Designing a minibinder against a Pleosporales integral membrane protein

The target was an integral membrane protein from Pleosporales.

Target sequence: MPLSQHRAIPIAASLFGTIFAAFGFNYIFNPQQAFVSSFGFPYPTAPAEQKILDSFCVLYGAKDLFMGTAIFAAAWLGTRKSLGVILLAAGASAGIDGWVVNATVGQGEWNHWGYGSVISVLGGVSLGLLG

Starting binder sequence: MKRIIGILVFMAINMNKQQKEVMKLVDEYEKNHDDGSSDDDKKISKILKFIKKMLKNWNGFFIIVIIEFIKDVKK

All structures and binding outcomes here were computed, and none was measured in an experiment.

The first variant combined L8Q, Q18E and F62H, and the prediction was a probable wash. In the binder's first helix, Q8 lay against target F66 and A70 as the leucine had, adding hydrogen bonds to T69 and the F66 backbone. However, E18 lost a hydrogen bond to the target's S55 backbone, and H62, in the second helix, kept target F66 but left K63. Gains and losses may have cancelled. The starting sequence remained the working design.

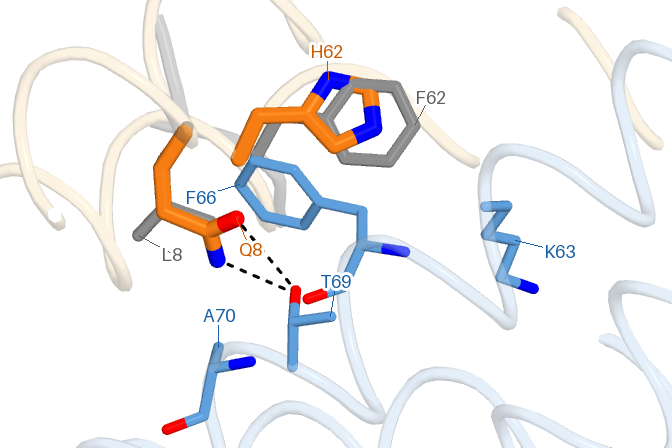
L8Q and F62H beside target K63, F66, T69 and A70, with old side chains gray, new ones orange and target residues blue. In every panel, a dashed line is a polar contact in that particular model; the text counts only contacts that most of the models share.

A12K, Q19A, L25Y and K46I together gave no change in predicted binding. Position 12 hardly reached the target in either form, and A19 drew back from target L59. Y25 stayed on target K51 while exchanging I52 for S55. I46 rested against target T104, where the lysine had made a backbone hydrogen bond. None of these changes was kept.

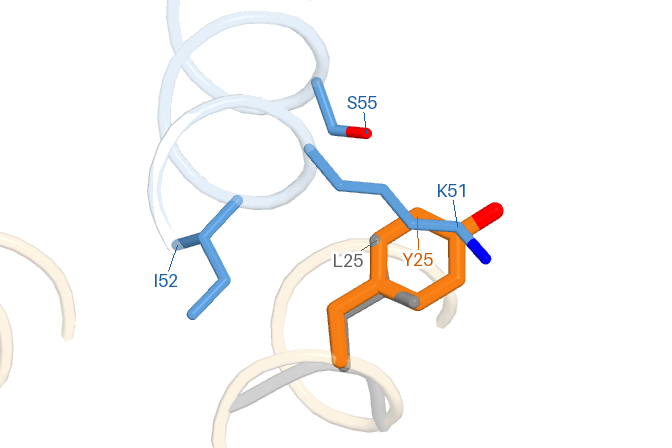
L25Y beside target K51, I52 and S55.

Following I64V, the modelled complex was equally stable, and the working design stood. Both side chains only grazed target V85 and A89 from the second helix, so removing a methyl group probably cost little buried surface.

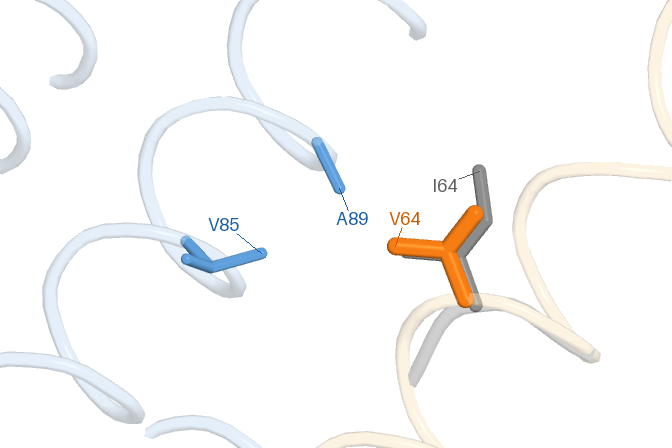
I64V beside target V85 and A89.

The variant with K43R, F62V, E68V and D72N was predicted to bind as well as the working design. Near the end of the second helix, V68 replaced a hydrogen bond to target S82 with packing, while N72 kept its own bond to S82 but lost those to T79. V62 gave up target K63, and R43 reached target F41. The original polar network thus seemed dispensable in part, at least in this combination, which was set aside.

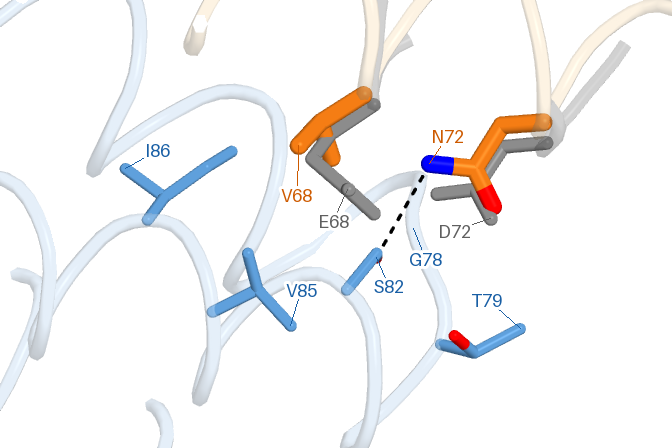
E68V and D72N beside target G78, T79, S82, V85 and I86.

M1Y, N57F and F61Q likely left complex formation unaffected, according to the prediction, and were not adopted. Y1 met target L77 just as the methionine had. In the second helix, Q61 lost target A92, S93 and I96, while the new F57 covered those same residues. One aromatic ring may have stood in for another a helical turn away.

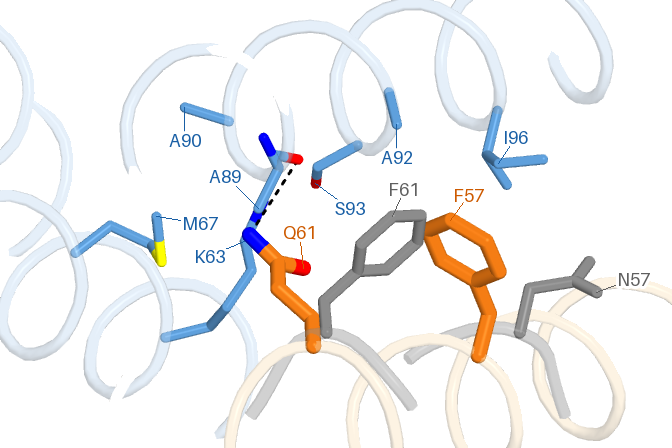
F61Q and N57F beside target K63, M67, A89, A90, A92, S93 and I96.

N57L alone was computed to be a probable improvement. Both residues lay against target I96, but leucine offers that hydrocarbon side chain a nonpolar partner and probably avoids the cost of partly burying an amide. Nearby, binder F50 exchanged target F39 for W99, and binder K46 moved its hydrogen bond from the target's T104 backbone to that of A103. L57 entered the working design.

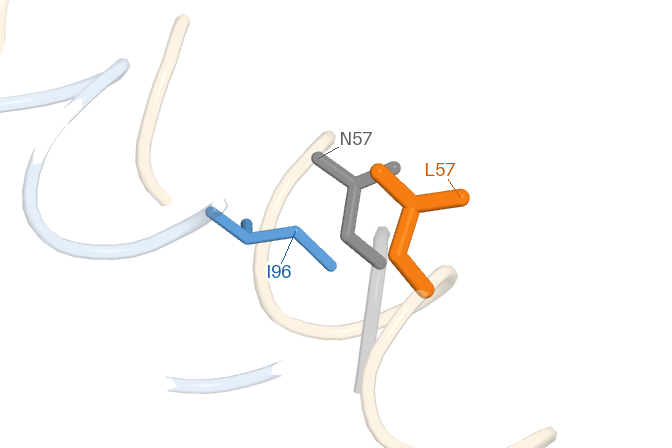
N57L beside target I96.

L25D brought no change in expected binding. The leucine, in the first helix, had leaned on target K51 and I52. Aspartate kept the I52 contact and formed a salt bridge with K51. Such a bridge often only repays the cost of stripping water from its charges, which may have happened here. The working design retained leucine.

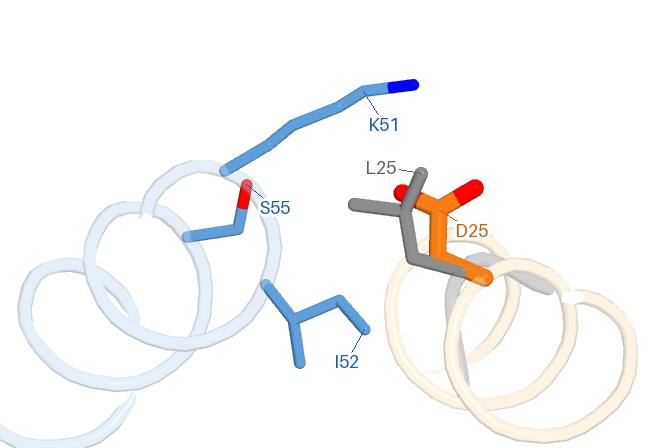
L25D beside target K51, I52 and S55.

Following L8H, L25M and I47L, the predicted complex was more stable. H8 preserved the leucine's packing against target F66, T69 and A70 and added hydrogen bonds to T69 and the backbones of F66 and A70. M25 had the same partners as before. In the second helix, L47 kept target F41 and T104 and extended to F35 and L53. Either the new hydrogen bonds or the fuller hydrophobic contact could have helped, but no change was tested alone. All three were carried forward.

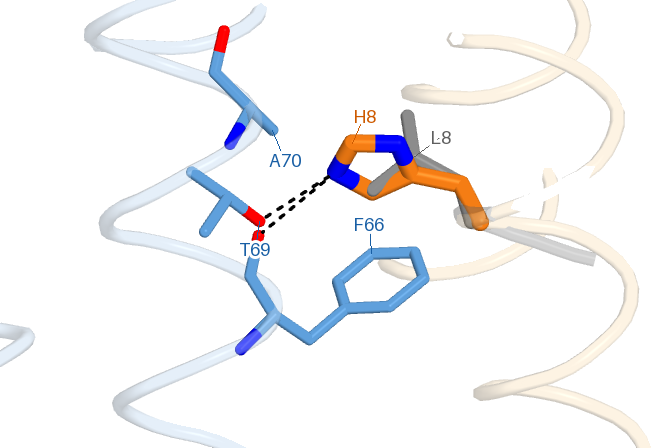
L8H beside target F66, T69 and A70.

The variant with M15Q, K43Q, L55K and I64M was predicted to be a far worse binder than the working design. It could not be placed reliably on the target, so only the old contacts offered clues. M15 had nestled among target L59, A62, K63 and F66, and binder L55 against target F56 and L59. Putting an amide and a charge into this largely nonpolar center was a plausible cause. Positions 43 and 64 had tolerated other substitutions, although their part here could not be excluded. The variant was discarded.

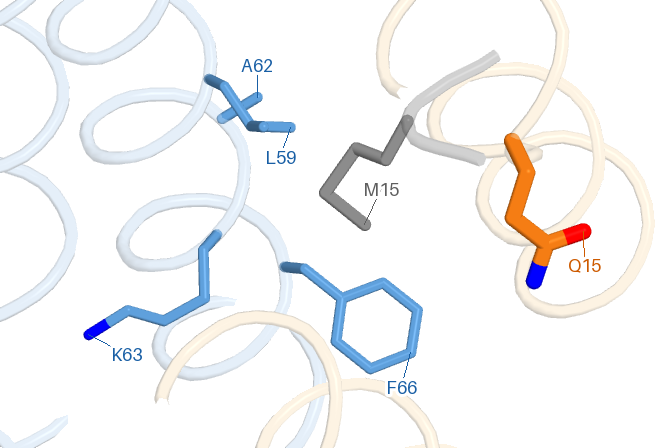
M15Q, with the variant laid onto the earlier design's pose, beside target L59, A62, K63 and F66.

Y29A likely disfavored complex formation in the model. The tyrosine, late in the first helix, had hydrogen-bonded to target E49 and packed against E49 and I52, whereas alanine scarcely reached I52. Binder H33 picked up a hydrogen bond to E49, but this apparently could not replace the ring and its hydroxyl. Y29 stayed.

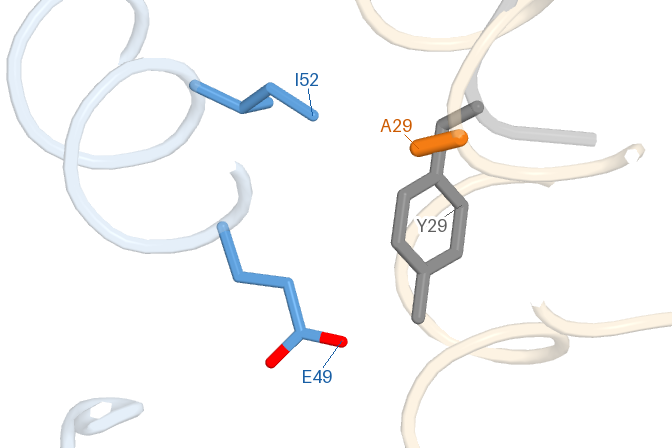
Y29A beside target E49 and I52.

For D41E, K43A, F50Y and V65I, all in the second helix, the prediction was a probable improvement. D41 had held a negative charge near target E49, while E41 made no lasting contact, perhaps easing repulsion. The larger I65 kept target F66, M67 and I86 and traded A70 for A89, possibly filling that nonpolar patch better. A43 still touched target F41, and Y50 retained target W99, V100, A103 and T104. The credit could not be divided, and all four joined the working design.

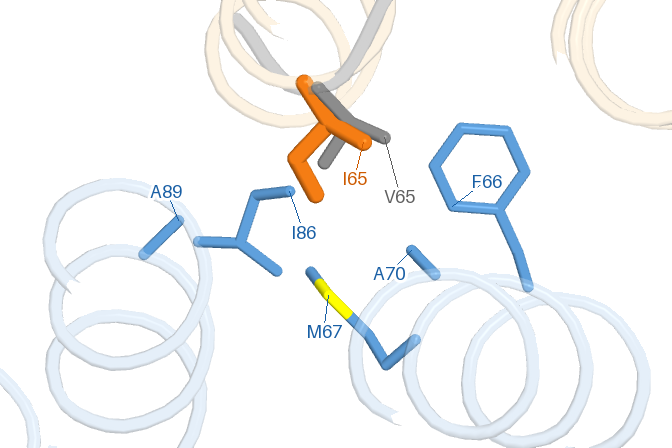
V65I beside target F66, M67, A70, I86 and A89.

H8Q, M54I and F61I made a worse predicted binder and were dropped. Q8 lost the histidine's hydrogen bonds to target T69 and the A70 backbone. I54 exchanged target F39 for D97, and I61 no longer reached target I96. Each loss might have contributed, though an earlier variant had lost the contact between binder position 54 and target F39 without an overall penalty.

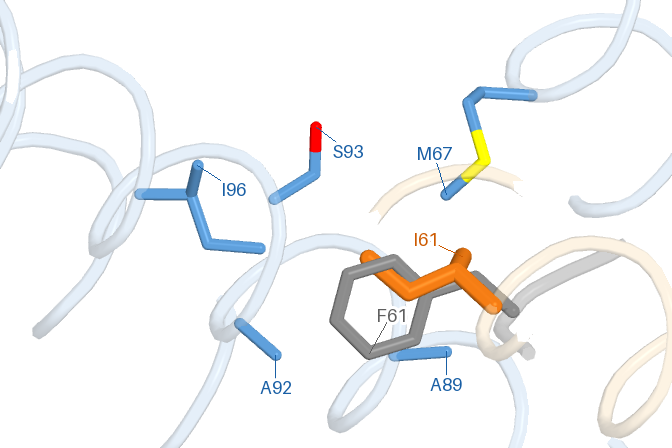
F61I beside target M67, A89, A92, S93 and I96.

After F62I, the computed complex was as stable as before, and F62 was retained. Isoleucine kept target F66 but lost K63, just as histidine and valine had at this position. The ring's extra reach therefore seemed to add little.

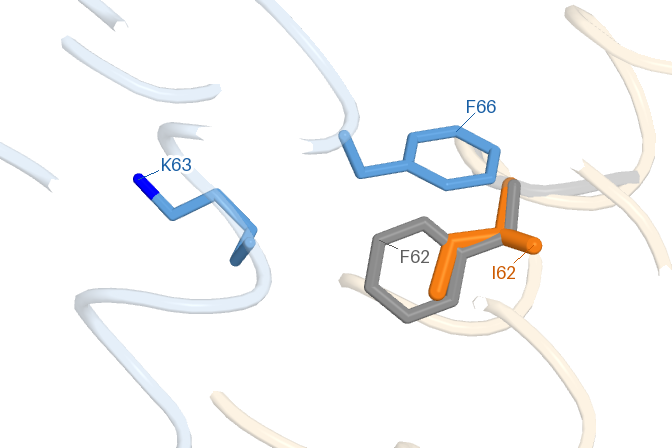
F62I beside target K63 and F66.

The I44F variant was expected to be as good a binder as the working design. Early in the second helix, the new ring stayed on target E49 and gained P44 and L53, but left F41. Meanwhile binder L47 lost target L53, so the added bulk appeared mainly to redistribute packing. The change was not kept.

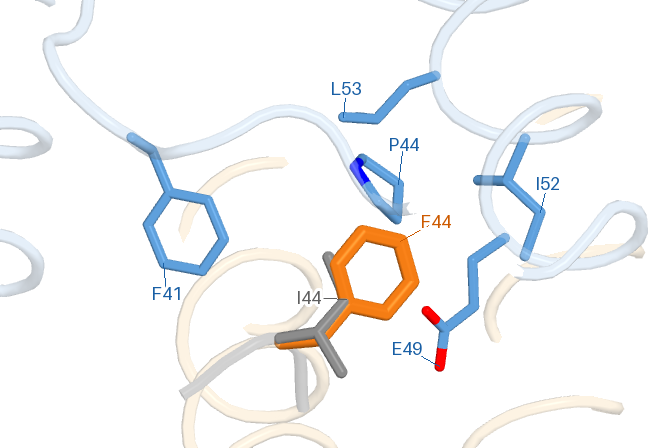
I44F beside target F41, P44, E49, I52 and L53.

W58V was predicted to disfavor complex formation. From the middle of the second helix, tryptophan had spanned target L59, Y60 and K63, while valine only brushed K63. The small side chain probably left a gap where the broad indole had been, and W58 remained in place.

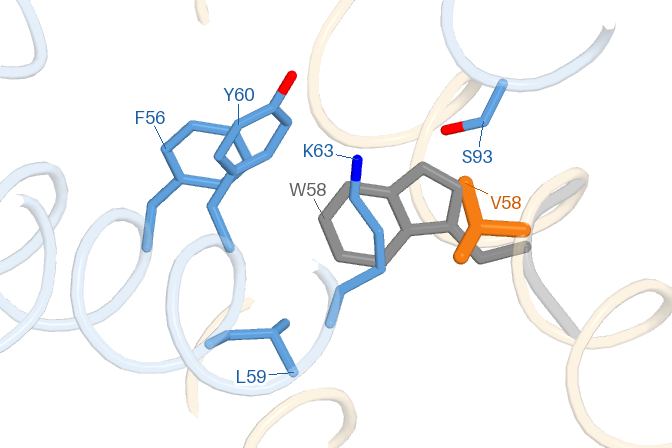
W58V beside target F56, L59, Y60, K63 and S93.

D27N, I44M, F61L and F69L were modelled as a probable wash and were not adopted. Position 27 had no persistent target partner, and M44 added target P44. L61 lost target I96, while L69 kept target I86 but withdrew from A70, A73 and A74. The contacts did not explain why this reduced packing was tolerated. They did suggest that losing I96 was not enough to account for the earlier setback involving F61I.

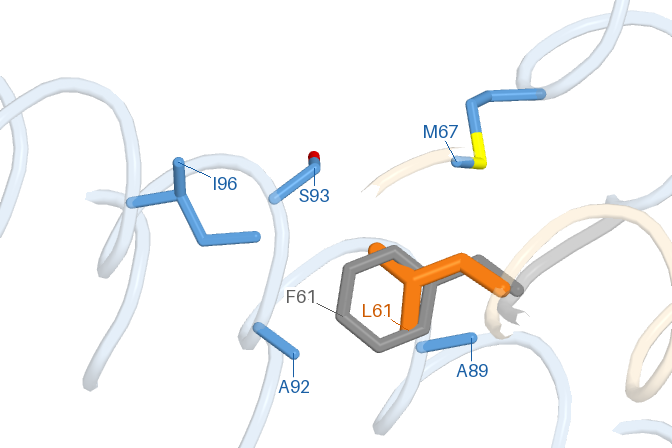
F61L beside target M67, A89, A92, S93 and I96.

The best design overall carried L8H, L25M, D41E, K43A, I47L, F50Y, N57L and V65I. It was predicted to bind far better than the starting design, and its interface was modelled with confidence.

Final binder sequence: MKRIIGIHVFMAINMNKQQKEVMKMVDEYEKNHDDGSSDDEKAISKLLKYIKKMLKLWNGFFIIIIIEFIKDVKK

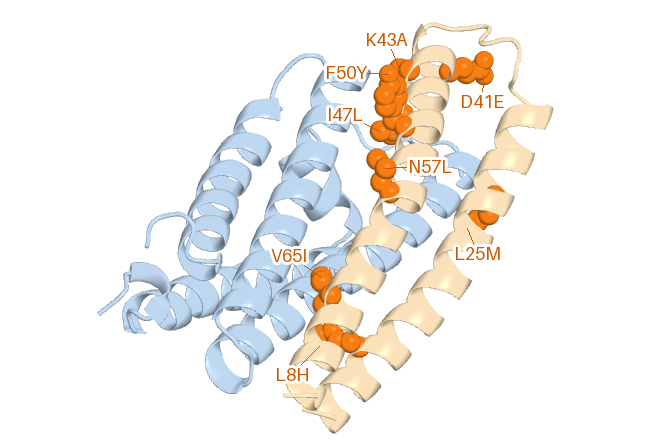
The whole final complex, with the target pale blue, the binder pale orange and side chains that differ from the start shown as orange spheres.

Taken together, the predictions favored two helices covering a broad, mostly hydrophobic target surface. At its center they favored a large aromatic at binder position 58, against target L59, Y60 and K63, and probably nonpolar side chains at binder 15 and 55, around target F56, L59 and F66. Single changes also supported leucine at binder 57, against target I96, and tyrosine at binder 29, against target E49 and I52.

With support only from combined changes, the predictions favored histidine at binder 8, which both packed and hydrogen-bonded around target T69, leucine at binder 47, near target F35 and F41, and isoleucine at binder 65, near target M67 and I86. Binder positions 25, 44, 62 and 64 accepted single substitutions with little effect, and neither a salt bridge at 25 nor extra bulk at 44 improved predicted binding. The things to avoid were small side chains at 29 or 58, probably polar or charged ones at 15 and 55, and possibly a negative charge held close to target E49.